Q: The target is a DRBM domain-containing protein from Lactarius akahatsu.

Target sequence: MSCPVDPVRDLNNYLQGHSRGNLTTLLSWETTQQGPPHQVMHYATAKFQGQGIGYGNGLSKGMAKAMATAEALQYLRQMYPN

Starting nanobody binder, numbered sequentially: QVQLQESGGGLVQAGGSLRLSCAASGNIFSISPKGWYRQAPGKERELVASILPAGRSYYADSVKGRFTISRDNAKNTVYLQMNSLKPEDTAVYYCAALRLLRISPADVRASDIDYWGQGTQVTVSS

The predicted pose of the binder on its target:
């Protein structure tokens, strides 16, 4: 069984492990929410150099951000495999 | 400025296949979410398929199992493989791109799209 995933930490570790730790300053997140107060859905976009590279949603801001960050990591592994 | 150029359309018999390509050019931030829309004569432009930068994709119910969207981020190109084509697939197919996705990809409407290609005609004869 794998440990609980912390996508933000995993993304930072990935960038540091490829001698790209300075790129973490190019990461940012945008969140929004929709729906009535008791049924709010949260949305998150993980951005790299201002460009959205991962998207997520969930019943909490943290859940949406985690999903967006996991997708961004998937994208960055494709673009920077080494 | 982002520019989108479709290719690969044409005439095909029902049951046949086509592969559409959409090459994007412009500034280096054009790796945003992309998709294919289609418009038949007298109808509104409708979503066919969409794809996120990491490869997560969504399909209209009418094309699931027959069409596959894919992307090559290094070439800034998106593809639509269309199999088991039917006469009702006849339409002009448009490549589309967003700068930033703020809602579920399934909820993005044509009016939300920032960039459109010129379109490529697909005609499926019976």

A: The structures and binding effects are all predictions, not measurements, and may be mistaken.

Q: Binder R56 in CDR2 forms a salt bridge with target E71 and hydrogen-bonds to target Y55's backbone, while binder L100 in CDR3 rests against target T45 and K47. Does R56→G with L100→K reduce affinity?

A: Yes, predicted affinity falls sharply, and no reliable pose emerges. Glycine cannot keep the salt bridge, and lysine may repel target K47; either could be responsible.

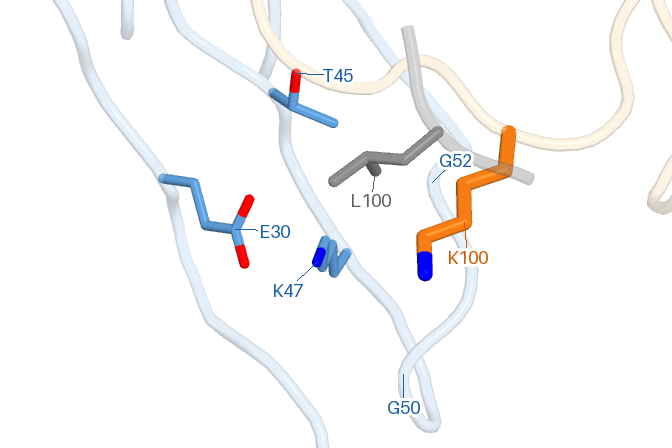
L100→K is shown near target E30, T45 and K47, with the old side chain gray, the new one orange and target residues blue. Throughout, dashed lines are the polar contacts of just the one model drawn; the description keeps to bonds found in a majority of the models.

Q: In CDR3, R99 grazes target Q51, I103 grazes target Q34 and Y43, and L101 contacts target Y55 while its backbone hydrogen-bonds to target T45. After R99→D, L101→I and I103→R, is binding more or less avid?

A: Less avid, the prediction suggests. The binder's placement is uncertain, so contacts cannot explain the loss.

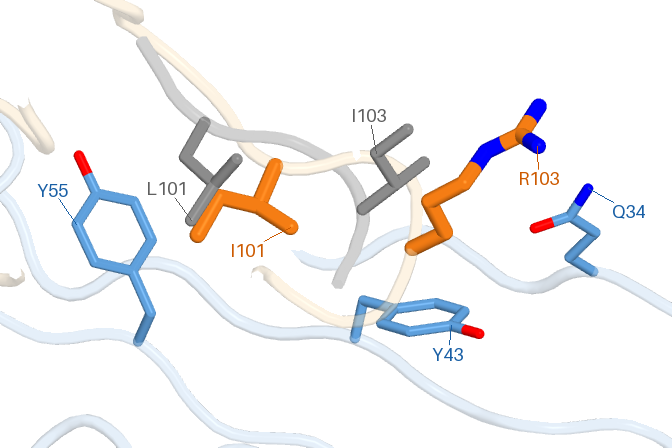
L101→I and I103→R appear with target Q34, Y43 and Y55.

Q: Binder S32 in CDR1 and R99 both brush target Q51, and L52 in CDR2 leans on target Y55. Following S32→T, L52→Y and R99→Y, how does the candidate compare with the template, the best design so far?

A: It is predicted to bind far worse, with no dependable pose. The added rings and branching might crowd the interface.

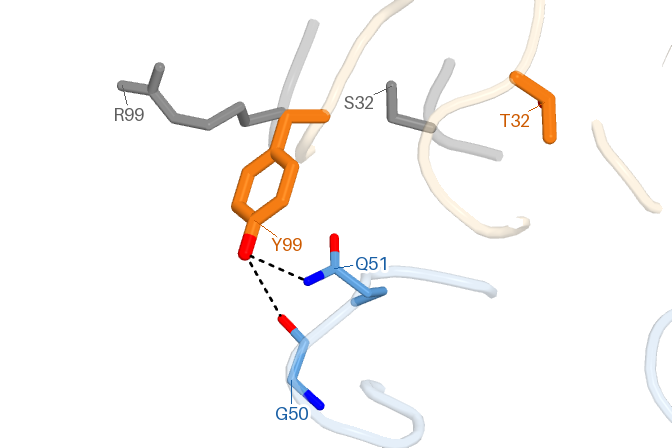
R99→Y and S32→T appear beside target G50 and Q51.

Q: Binder P53 in CDR2 nestles against target I53, Y55 and Y75, while S32 only skims target Q51. Does S32→N with P53→N improve affinity?

A: No, computed affinity drops. The new contacts are unresolved, but polar asparagine plausibly suits that hydrophobic patch less well than proline, which also stiffens the loop.

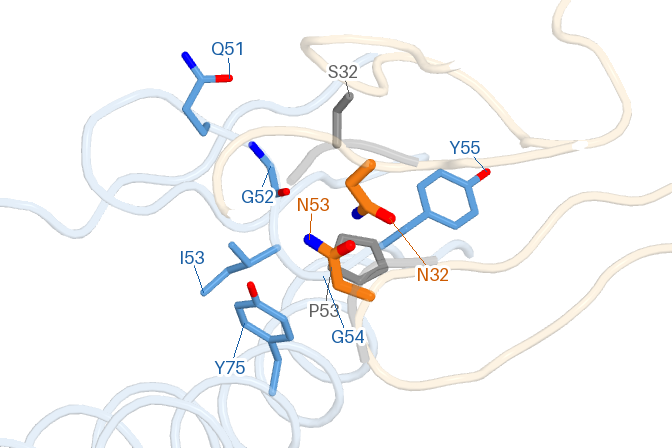
P53→N and S32→N are shown with target Q51, I53, Y55 and Y75.

Q: R56→E replaces the partner of target E71, and L100→F enlarges the residue against target T45 and K47. Does this pair reduce affinity?

A: Yes, a large decrease is predicted. No pose is trustworthy, though swapping a salt bridge for two neighboring negative charges is a likely penalty.

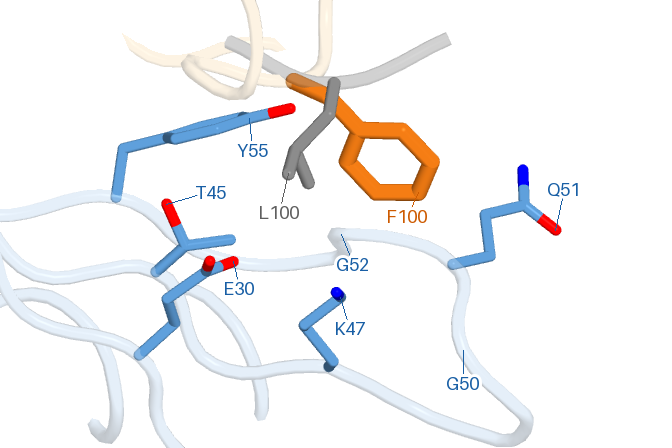
L100→F is drawn among target E30, T45, K47 and Y55.

Q: Suppose L100→F, at that same contact, comes with S104→E, where the CDR3 serine lightly touches target Y43. Is binding more or less avid?

A: Less avid in the prediction, again without a clear pose. The loss is milder than when R56→E accompanies the phenylalanine, hinting that binder R56 matters.

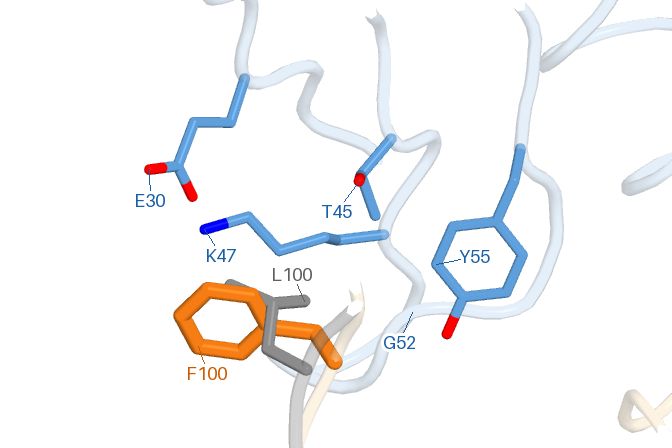
L100→F is shown near target T45, K47 and G52.

Q: Binder L52 lies against target Y55, and R102 in CDR3 forms a salt bridge with target E30. Following L52→G and R102→K, how does binding compare with the template?

A: It is expected to be worse, so the starting design remains the template. The geometry is unsettled; glycine presumably gives up packing, and lysine keeps the charge with less reach.

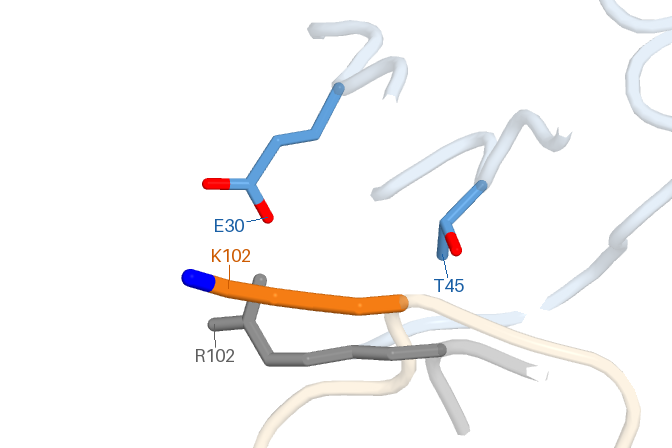
R102→K appears with target E30 and T45.

Q: Binder P33 in CDR1 contacts target Y55, and I103 scarcely reaches target Q34 and Y43. Does P33→L with I103→Y improve affinity?

A: Yes, predicted affinity improves, and this becomes the template. Y103 settles against target Q34 and Y43, while L33 has no lasting contact. Binder I31 trades packing against target Q51 and Y75 for a backbone hydrogen bond to Q51, S32 meets target G52, and P53 leaves target Y55. Tyrosine's broad ring may cover the target's strands better, though the CDR1 rearrangement could also contribute.

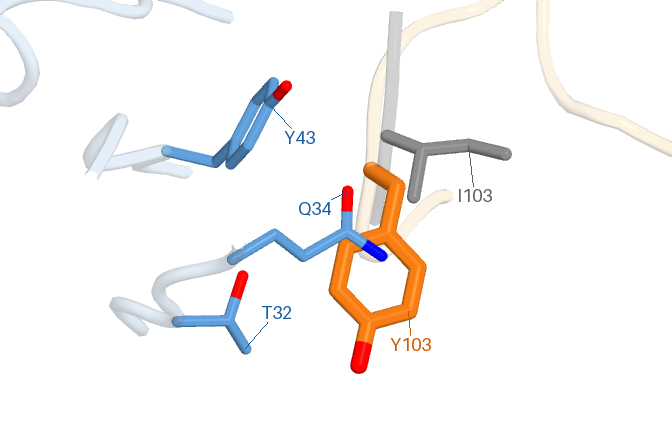
I103→Y is shown beside target T32, Q34 and Y43.

Q: Binder L100 now only grazes target E30 and K47, and L101 keeps its contacts with target T45 and Y55. Does L100→E with L101→I reduce affinity?

A: No, modelled affinity rises greatly, and both mutations carry forward. E100 forms a salt bridge with target K47, perhaps outweighing the like charge of nearby target E30. I101 holds target Y55 but loses the backbone bond to T45. Binder N73 and S104 gain packing against target M79 and Y43 respectively, while R102 loses its bonds to target E30 and T32. Neither mutation can take sole credit.

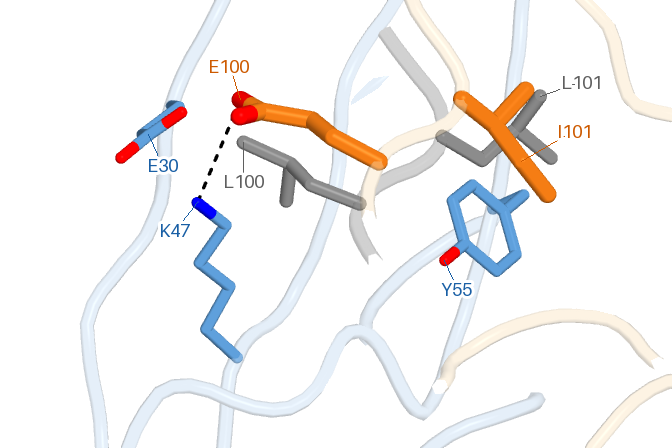
L101→I and L100→E appear with target E30, K47 and Y55.

Q: Binder R56 still pairs with target E71, and Y103 covers target T32, Q34 and Y43. After R56→Y and Y103→S, is binding more or less avid?

A: Much less avid, by prediction. The candidate cannot be placed reliably, but it probably suffers from losing a charge pair and an aromatic surface together.

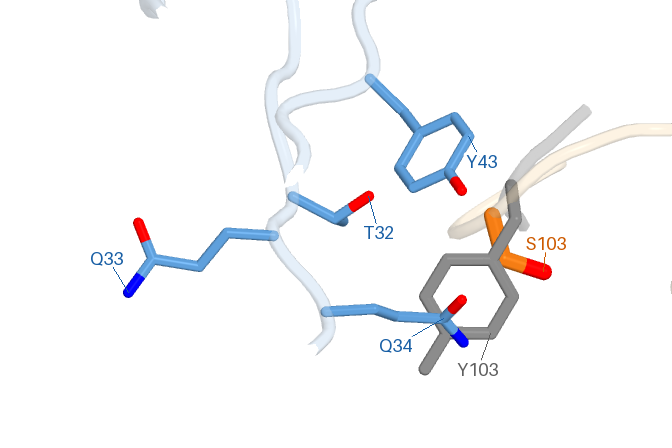
Y103→S is drawn with target T32, Q34 and Y43.

Q: Binder I31 bonds through its backbone to target Q51, I101 touches target Y55, and Y103 spans target T32, Q34 and Y43. Following I31→F, I101→K and Y103→G, how does the candidate compare with the template?

A: Its computed binding is far worse. F31 merely brushes target Q51, K101 still meets target Y55, and G103 holds nothing steadily. Binder S32 gains contact with target Y55, but S104 and P105 lose their packing. Removing the ring may loosen this stretch of CDR3, although the other mutations could share the blame.

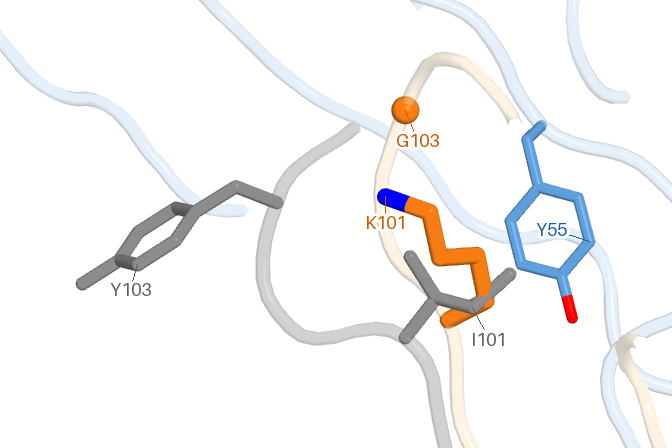
Y103→G and I101→K appear near target Y55, with the old binder laid onto the new pose.

Q: Binder F29 in CDR1 skims target Q51, and I101 and Y103 have those same contacts. Do F29→L, I101→P and Y103→T improve affinity?

A: No, predicted affinity drops. L29 and P101 keep their predecessors' contacts, but T103 reaches only target Y43. Binder S32 loses its hydrogen bond to target G52's backbone, and S104 leaves target Y43. Threonine may be too small to replace the ring.

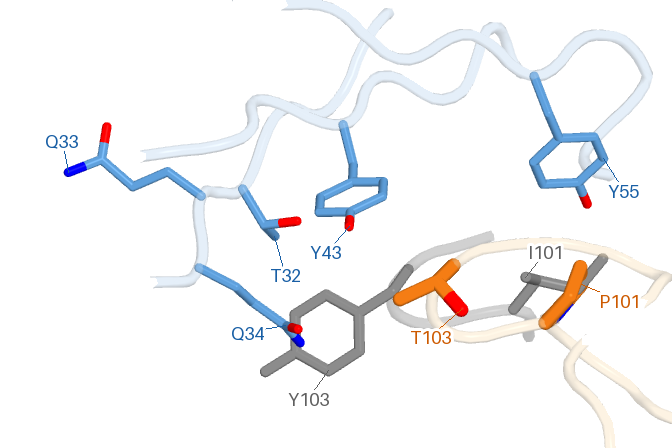
Y103→T and I101→P are shown with target T32, Q34, Y43 and Y55.

Q: Binder I101 and P105 both rest on target Y55. Does I101→L with P105→Y reduce affinity?

A: Yes, it is predicted to decrease. L101 retains the contact, but Y105 finds no stable partner, and binder N73 and S104 lose their packing. Compact, rigid proline may shape CDR3 in a way tyrosine cannot.

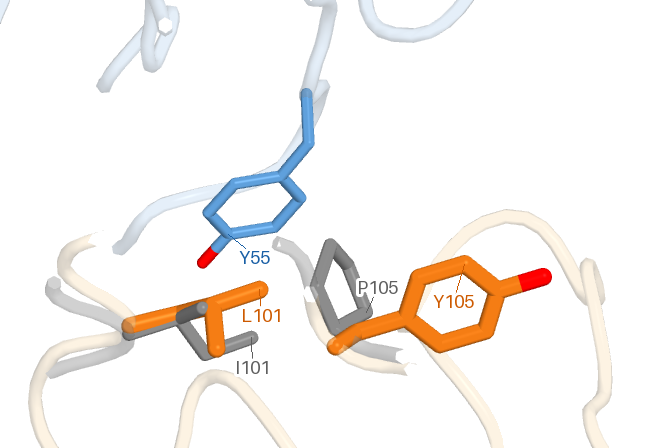
I101→L and P105→Y appear beside target Y55.

Q: Binder S30 and L33 in CDR1 make no consistent target contact. After S30→Y and L33→Y, is binding more or less avid?

A: Apparently neither; modelled binding is about the same, and the template stays. Y30 reaches target G50, while Y33 stays unengaged. Binder S32 loses its bond to target G52 and N73 leaves target M79, possibly offsetting the gain.

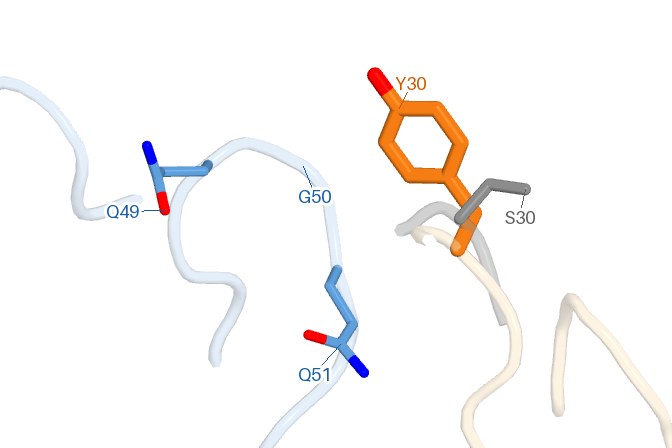
S30→Y is drawn near target Q49, G50 and Q51.

Q: Binder F29 grazes target Q51, and S104 sits against target Y43. Following F29→L and S104→Y, how does the candidate compare with the template?

A: It is predicted to bind comparably, so neither mutation is kept. L29 still grazes target Q51, and Y104 spreads over target Y43, Y55, G56 and N57. The contacts do not explain why this wider coverage brings no gain.

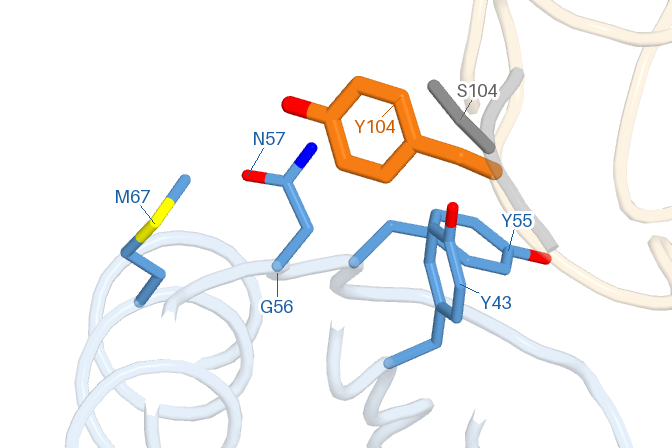
S104→Y appears among target Y43, Y55, G56 and N57.

Q: Binder I28 and S30 in CDR1 and R99 in CDR3 lack steady target partners. Do I28→T, S30→Y and R99→E improve affinity?

A: Yes, computed affinity improves, and this becomes the template. T28 stays unengaged, Y30 lies against target G50, and E99 just brushes target Y55. That loop glycine may leave room for a ring, but S30→Y gives no net gain alongside L33→Y, so the cause remains unclear.

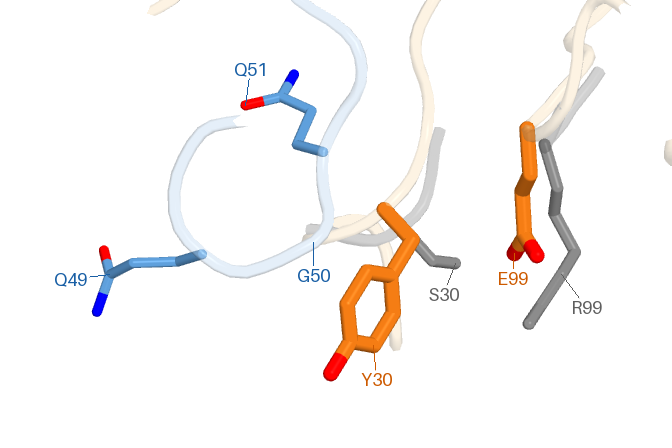
S30→Y and R99→E are shown with target Q49, G50 and Q51.

Q: Which design is best overall?

A: This latest template, carrying I28→T, S30→Y, P33→L, R99→E, L100→E, L101→I and I103→Y. It has a confidently modelled interface and is predicted to bind far better than the start.

Final sequence: QVQLQESGGGLVQAGGSLRLSCAASGNTFYISLKGWYRQAPGKERELVASILPAGRSYYADSVKGRFTISRDNAKNTVYLQMNSLKPEDTAVYYCAALEEIRYSPADVRASDIDYWGQGTQVTVSS

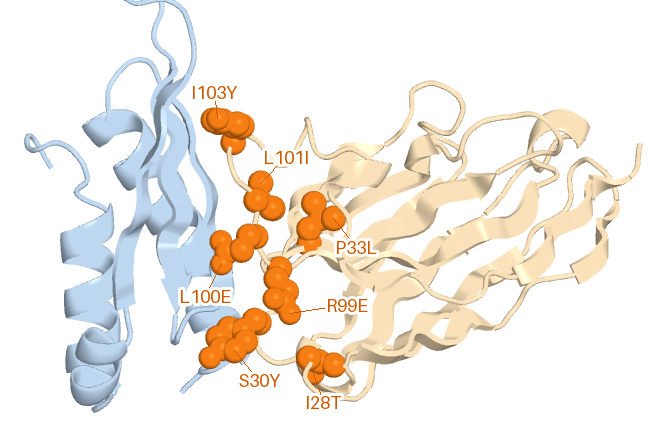
The final complex shows the target in pale blue and the binder in pale orange, with side chains that differ from the start as orange spheres.

Q: What does this target want from a binder?

A: The predictions favor nonpolar side chains around target Y55, supplied by binder L52, I101 and P105. In CDR2, they favor compact P53 against target I53 and Y75, small A54 against the target helix with backbone bonds to its Q74 and Q78, and positive R56 opposite target E71. In CDR3, they favor acidic E100 opposite target K47 and aromatic Y103 over target Q34 and Y43. CDR1 adds rings at F29 and Y30 against target Q49 and G50, plus hydrogen bonds from I31 and S32 to the adjoining target strand.

Because the mutations come in groups, the cautions are inferences: avoid removing binder R56's charge, shrinking Y103, replacing L52, P53 or P105, or putting lysine or phenylalanine at position 100. Extra contact alone does not ensure better predicted binding.